# Binder substitutions against an IS3 family transposase

The target is a bacterial IS3 family transposase, possibly a single domain of it.

Target sequence: MPSYSEERKASVLKKMLPPHNQSVAEVSREEGISDATLYNWRTQAKQQGSPVPGSGKTSDQWSAEAKLAVVIETAALNESELSQYCREKGLYPEQVKEWKAACIQGQLLEVERRQQDREQARKDKKRIKALERERHRKEKALAETAAT

Starting binder: DDDDDDDDDMAEDFVDIMDNIKKLFQKVYEKLKSRIFRMIRAVSASGSEDADEEIARLELKMERIEVAFEELMGEMFKAIYQKYKKAADDDDDD

Predicted starting complex, target first:
């Protein structure tokens, strides 16, 4: 029954977390620790990320406004300040980069959705006008037939 | 006929989406500024020997956040503008 010191566990776990991001397989070979153990440690560390105050939530469940505030605030920080900020908030610098990219991509997807809706609305408008003209022609022809 | 209306509608749509983005980002940016301003007031009231130096650091942080906000808004503007430009170019190119 292998046991590991908390110091050894922390050292090994650091290799699998930002910024190092080594694969479980790489660390398993280097340290002689089973894949199952390393997966458990990584999952445990992910769950220990600092939550938003007053919630039991991980940082991934924060509101879009909260994530955006972090993106703006961290953009002004140098690498050392960013590392300290992330430690204090229970974040990883890569999470912040992902949030910035997701914010931009989310707005680009909204633009695409609006453009598709506009195109569909334009097609619908033209179709409605065409059907209304056809209906008017048929109503006029029917009235003329009945007026004899 | 419809062609001139389509160009005006796209411009209005671009302005509308940029306005919505600006409102969201401005809301968040004002909260950040308010937080830093409160920190400056607290340091000023503390009477600390280092108060002047800490206030200068916080004012620099506020300036850097303003630059970062403008850069992010600019990035968003460019990305969205290119989406609208691409849509307009595709209509012209057949």
């Amino acid at each position: 029954m292998p046991s590991y010191s908390e110091e050894r566990k922390a050292s090994v776990l650091k290799k699998m977390l930002p910024p190092h991001n080594q694969s479980v397989a790489e660390v398993s070979r280097e340290e002689g620790i089973s894949d199952a153990t390393l997966y458990n440690w990584r999952t445990q560390a992910k769950q220990q990320g600092s939550p938003v105050p007053g919630s039991g939530k991980t940082s991934d469940q924060w509101s879009a406004e909260a994530k955006l505030a972090v993106v703006i605030e961290t953009a002004a920080l140098n690498e050392s300040e960013l590392s300290q900020y992330c430690r204090e908030k229970g974040l990883y610098p890569e999470q912040v980069k992902e949030w910035k990219a997701a914010c931009i991509q989310g707005q680009l997807l909204e633009v695409e959705r609006r453009q598709q809706d506009r195109e569909q609305a334009r097609k619908d408008k033209k179709r409605i006008k065409a059907l209304e003209r056809e209906r008017h022609r048929k109503e006029k022809a029917l009235a003329e037939t009945a007026a004899t | 006929d419809d062609d001139d209306d389509d160009d005006d509608d796209m411009a209005e749509d671009f302005v509308d989406i940029m306005d919505n983005i600006k409102k969201l980002f401005q809301k968040v940016y004002e909260k950040l500024k308010s937080r830093i301003f409160r920190m400056i007031r607290a340091v000023s009231a503390s009477g600390s020997e280092d108060a002047d130096e800490e206030i200068a650091r916080l004012e620099l942080k506020m300036e850097r956040i303003e630059v970062a906000f403008e850069e992010l808004m600019g990035e968003m503007f460019k990305a969205i503008y290119q989406k609208y430009k691409k849509a307009a170019d595709d209509d012209d190119d057949d």

All structures and binding effects here are computed predictions, not measurements.

## Trial 1

Problem: If Leu24Ile and Leu72Tyr are made in the starting binder, our first baseline, is predicted binding stronger or weaker?

Solution: Neither; predicted binding is comparable, so the baseline stays. On the binder's second helix, Leu72 touches target Lys100. Tyrosine also reaches target Leu68, Val71 and Ile104, and hydrogen-bonds to Lys100's backbone. On the first helix, Ile24 loosens the binder's hold on target Leu68. Gain and loss may cancel.

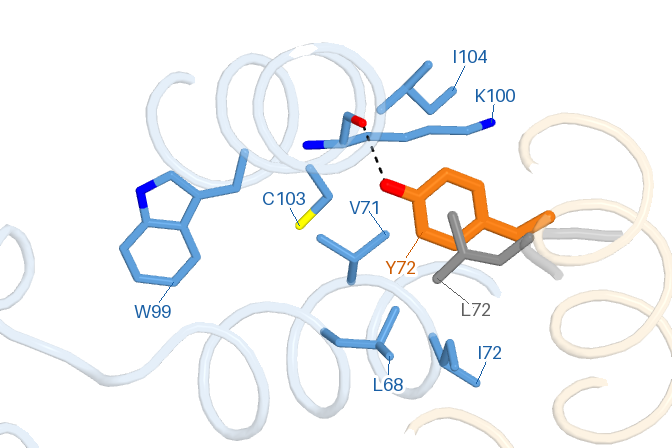
Leu72Tyr near target Leu68, Val71, Lys100 and Ile104, with the old side chain gray, the new one orange and target residues blue. Here and below, any dashes link polar atoms that lie close in one sampled model; the discussion ignores those that don't recur across predictions.

## Trial 2

Problem: True or false: compared with the baseline, Leu72Arg changes predicted binding very little.

Solution: False; predicted binding deteriorates sharply, and leucine stays. The variant cannot be placed reliably on the target. Arginine's positive charge probably suits neither target Lys100 nor the hydrophobic surface beside it.

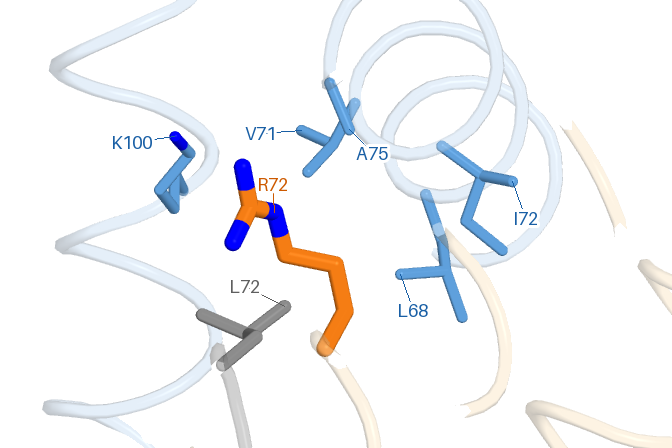
Leu72Arg near target Leu68, Val71 and Lys100.

## Trial 3

Problem: Is the Phe25Tyr, Arg35Glu variant predicted to bind more strongly or weakly than the baseline?

Solution: Neither; it is modelled about on par and is not kept. On the binder's first helix, Tyr25 retains contact with target Leu68 but leaves Cys103. Glu35 gives up arginine's salt bridge to target Glu73, and binder Lys61 loses its own. These bridges appear dispensable here.

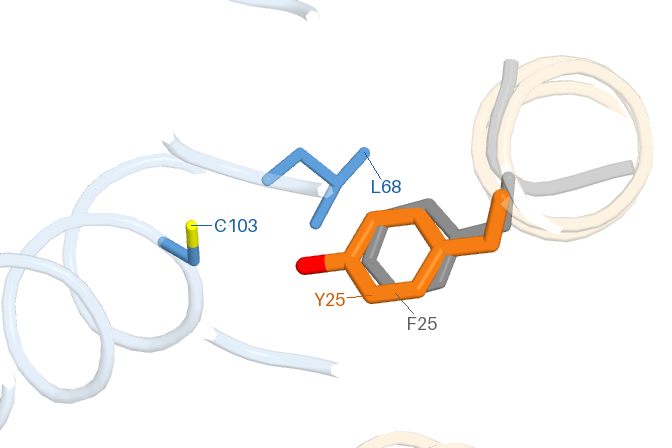
Phe25Tyr near target Leu68 and Cys103, with the old binder laid onto the new pose.

## Trial 4

Problem: If Phe69Lys and Met76Val are made, would you expect a stronger or weaker binder?

Solution: Stronger, by prediction, and this becomes the baseline. On the binder's second helix, Lys69 rests against target Ile72 as phenylalanine does, presumably through its hydrocarbon stem. The shorter Val76 keeps target Gln107 but loses Cys103 and Ile104, while binder Phe25 shifts from target Cys103 to Ile72. These contacts do not explain the gain, and neither substitution can be credited alone.

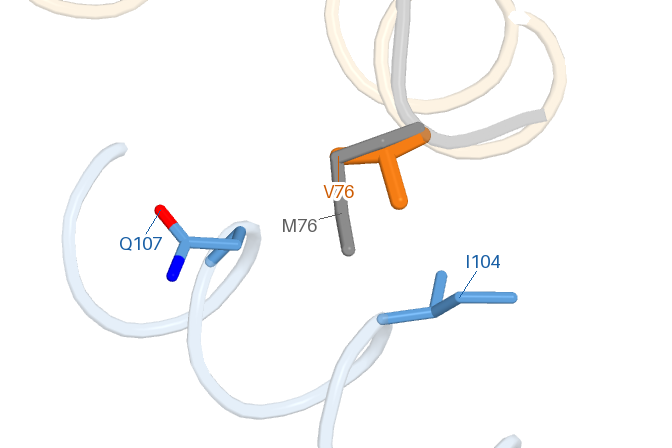
Met76Val near target Ile104 and Gln107, with the old binder laid onto the new pose.

## Trial 5

Problem: True or false: Arg64Lys changes the baseline's predicted binding very little.

Solution: True, according to the prediction, so arginine stays. Binder Arg64, on the second helix, only grazes target loop residue Ala76. Lysine sits closer with the same charge, apparently too small a change to matter.

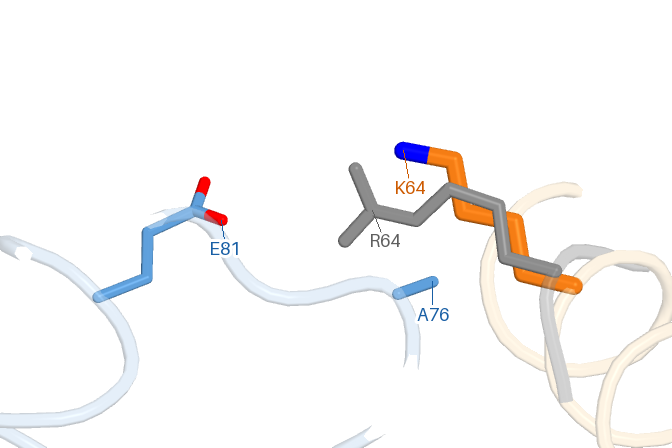
Arg64Lys near target Ala76 and Glu81.

## Trial 6

Problem: Is the Asp13Ala, Ile17Val variant predicted to bind more strongly or weakly than the baseline?

Solution: Weaker, by prediction, so it is dropped. On the binder's first helix, Asp13 forms salt bridges with target Arg114 and Arg118; alanine merely touches Arg114 and Gln115. Val17 keeps target Val111 but trades Arg114 for Glu110. Binder Glu12 takes up a bridge to target Arg118, yet the combined loss of charge and bulk may outweigh it.

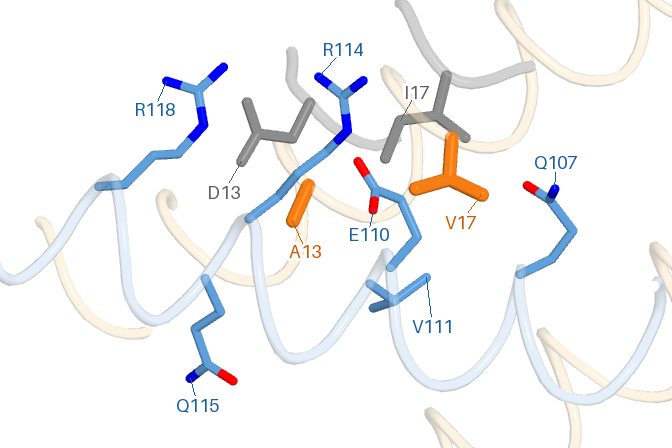
Asp13Ala and Ile17Val near target Glu110, Val111, Arg114 and Arg118.

## Trial 7

Problem: If Lys27Tyr and Leu32Phe are made, would you expect a stronger or weaker binder?

Solution: Much weaker, by prediction; the baseline stands. On the binder's first helix, Tyr27 still touches target Glu65 but lacks lysine's salt bridge. Leu32 nestles against target Ala69, Ile72 and Glu73, whereas phenylalanine keeps only Glu73. Binder Lys61 also loses its bridge to that glutamate. The ring may fit poorly, though either substitution could contribute.

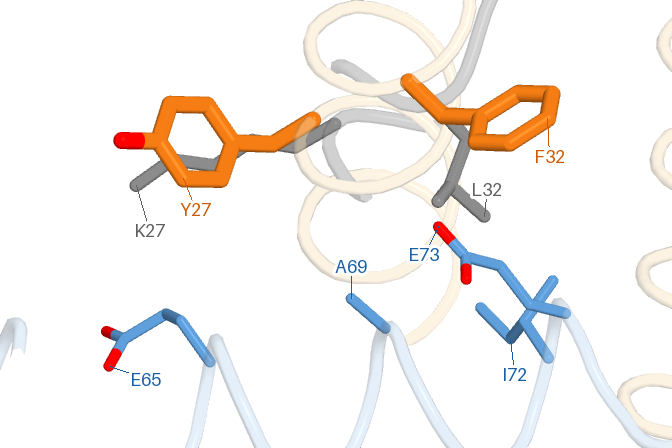
Lys27Tyr and Leu32Phe near target Glu65, Ala69, Ile72 and Glu73.

## Trial 8

Problem: True or false: compared with the baseline, Leu72Phe changes predicted binding very little.

Solution: False; predicted binding improves, giving a new baseline. Binder Leu72 touches target Val71 and Lys100, and phenylalanine adds Leu68, Cys103 and Ile104. An uncharged ring likely fills this largely hydrophobic patch better. Tyrosine reaches similar residues in Trial 1 without a net gain, but it carries a hydroxyl, comes with Leu24Ile and sits in an earlier baseline.

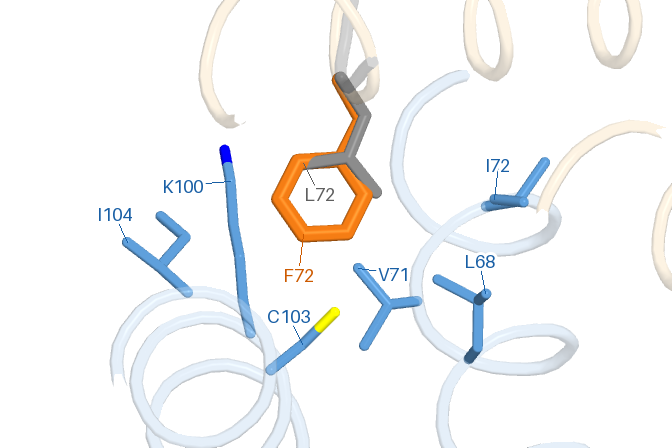
Leu72Phe among target Leu68, Val71, Lys100, Cys103 and Ile104.

## Trial 9

Problem: Is the Asp2Tyr, Glu75Gln variant predicted to bind more strongly or weakly than the baseline?

Solution: Neither; it is computed to be about level and is not adopted. In the binder's N-terminal tail, Tyr2 loses aspartate's salt bridge to target Lys125 and finds no lasting partner. On the second helix, Gln75 replaces a salt bridge to target Lys100 with a hydrogen bond, which may be enough.

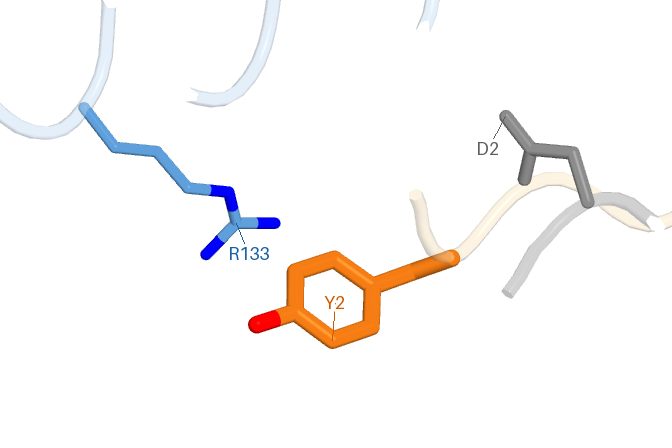
Asp2Tyr near target Arg133, with the old binder laid onto the new pose.

## Trial 10

Problem: If Leu32Tyr is made, would you expect a stronger or weaker binder?

Solution: Much weaker, by prediction, so leucine stays. Binder Tyr32 abandons target Ala69 and Ile72 for Glu73. Binder Phe25 loses target Ile72, and binder Lys61 loses target Glu73. This lone substitution echoes Trial 7, suggesting that an aromatic ring is too bulky here and disturbs neighbouring contacts.

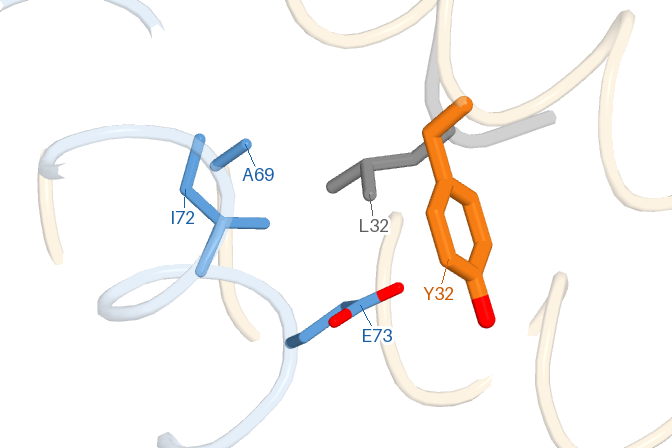
Leu32Tyr near target Ala69, Ile72 and Glu73.

## Trial 11

Problem: True or false: Lys61Pro changes the baseline's predicted binding very little.

Solution: False; predicted binding falls steeply, and the substitution is rejected. Binder Lys61 forms a salt bridge with target Glu73, but the proline variant has no dependable modelled position. Since Trial 3 tolerates losing that bridge, the likelier cause is proline disrupting the second helix's backbone.

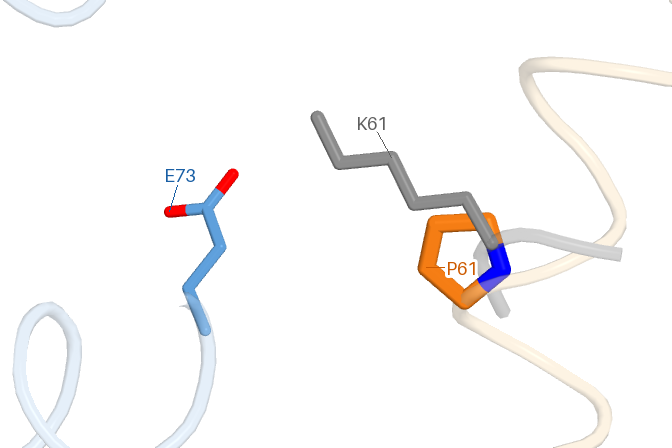
Lys61Pro near target Glu73, with the variant laid onto the earlier design's pose.

## Trial 12

Problem: Is the Arg57Asp variant predicted to bind more strongly or weakly than the baseline?

Solution: Neither; the prediction is much the same, and arginine stays. Neither side chain at this second-helix position holds a lasting target contact, which probably explains why reversing the charge is tolerated. Elsewhere, binder Asp9 gains a salt bridge to target Arg118 without evident benefit.

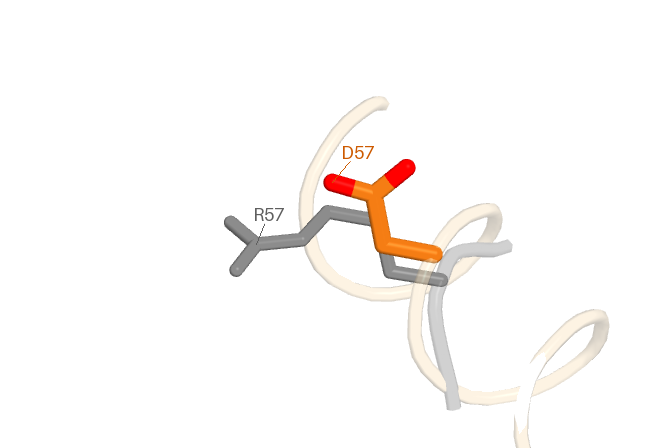
Arg57Asp, with no target residue close enough to draw.

## Trial 13

Problem: If Lys61Leu and Arg64Glu are made, would you expect a stronger or weaker binder?

Solution: Neither; predicted binding is comparable, and the baseline holds. Binder Leu61 exchanges the salt bridge with target Glu73 for contact with Ala76, which binder position 64 touches before and after. Binder Arg57 gains a bridge to target Glu81, while binder Asp6 loses one to target Arg122. Tolerance of helix-friendly leucine supports the backbone explanation for proline.

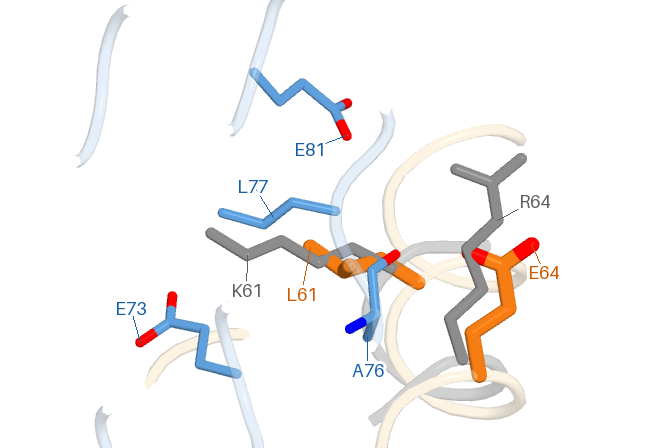
Lys61Leu and Arg64Glu near target Glu73, Ala76 and Glu81.

## Trial 14

Problem: True or false: Asp2Ala changes the baseline's predicted binding very little.

Solution: True, by prediction, and aspartate stays. Like tyrosine, alanine removes the binder tail's salt bridge to target Lys125. An exposed bridge from a presumably flexible end seems to contribute little.

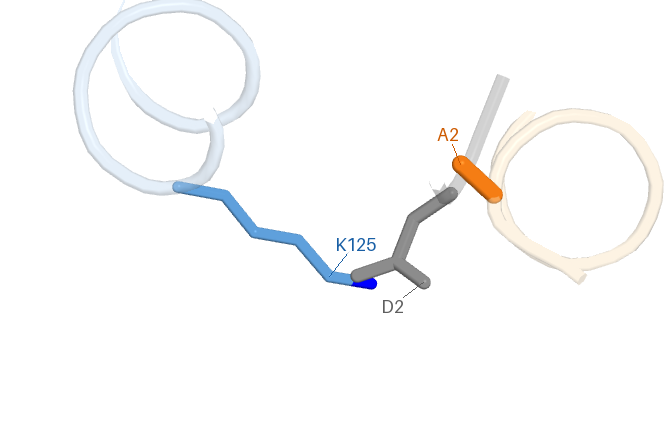
Asp2Ala near target Lys125.

## Trial 15

Problem: Is the Lys83His variant predicted to bind more strongly or weakly than the baseline?

Solution: Neither; it is modelled about on par, so lysine remains. Late in the binder's second helix, histidine preserves contact with target Leu108 and Val111 but loses the salt bridge to Glu112. Covering the hydrophobic residues may matter more than the charge.

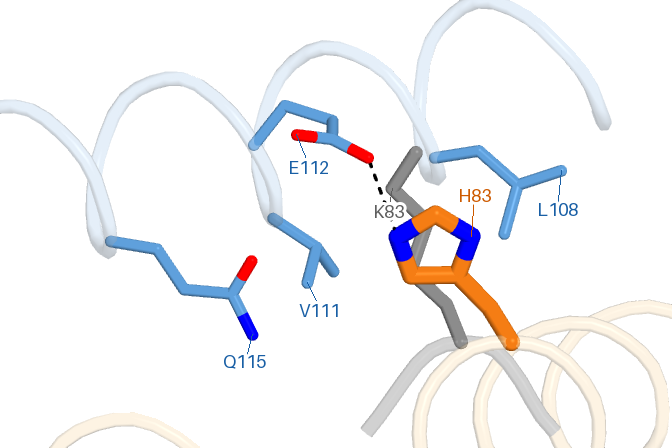
Lys83His near target Leu108, Val111 and Glu112.

## Trial 16

Problem: If Ile17Gln and Glu71Asp are made, would you expect a stronger or weaker binder?

Solution: Stronger, by prediction, and both enter the baseline. Binder Ile17 lies against target Val111 and Arg114. Glutamine instead touches Glu110 and hydrogen-bonds to Gln107's side chain and backbone, which valine in Trial 6 cannot do. Binder position 71, on the second helix, has no lasting target contact either way. The hydrogen bonds are a plausible cause, though neither substitution is tested alone.

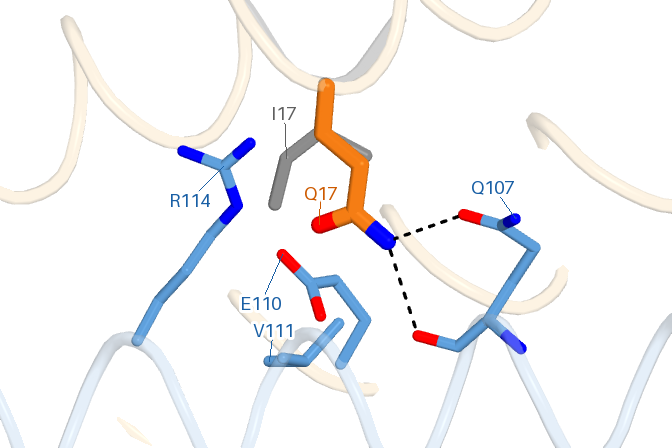
Ile17Gln near target Gln107, Glu110, Val111 and Arg114.

## Trial 17

Problem: True or false: together, Asp13Ala and Lys69Ser change the baseline's predicted binding very little.

Solution: True, as computed, and neither is kept. Binder Ala13 loses the salt bridges to target Arg114 and Arg118, just brushing Arg114. Binder Ser69 maintains contact with target Ile72, and binder Asp2 gains a bridge to target Lys129. Trial 6's decline may therefore owe more to Ile17Val or that pairing, although the baselines differ.

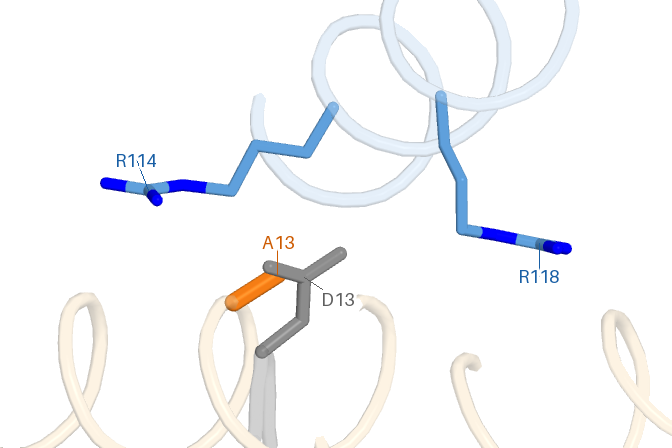
Asp13Ala near target Arg114 and Arg118.

## What the target wants

The best design comes from Trial 16 and carries Ile17Gln, Phe69Lys, Glu71Asp, Leu72Phe and Met76Val. It has a confidently modelled interface and is predicted to bind far better than the starting binder.

Final binder: DDDDDDDDDMAEDFVDQMDNIKKLFQKVYEKLKSRIFRMIRAVSASGSEDADEEIARLELKMERIEVAKEDFMGEVFKAIYQKYKKAADDDDDD

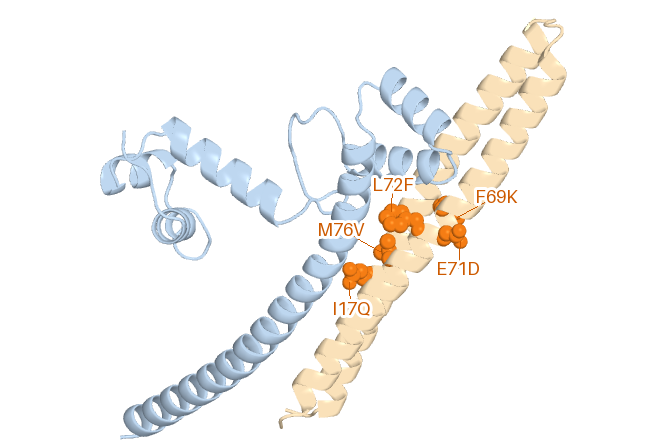
The final complex, with the target pale blue, the binder pale orange and side chains differing from the start as orange spheres.

The predictions favor a hydrophobic centre with carefully sized side chains. Binder position 72 prefers phenylalanine, spanning target Leu68, Val71, Lys100, Cys103 and Ile104. Position 32 suits leucine against target Ala69 and Ile72. Binder Leu24, Phe25 and Val28 extend this surface, while Ile80, Lys83 and Tyr84 cover target Val111.

Near target Gln107, the favored design places hydrogen-bonding glutamine at binder position 17 and compact valine at 76, each introduced alongside another substitution. Position 69 needs no ring.

Around the edges, acidic binder residues face target Lys100, Arg114, Arg118 and Arg122, and basic ones face Glu65, Glu73 and Glu112, though many of these bridges appear individually expendable. Above all, the predictions favor avoiding arginine at binder position 72, aromatic rings at 32 and proline at 61.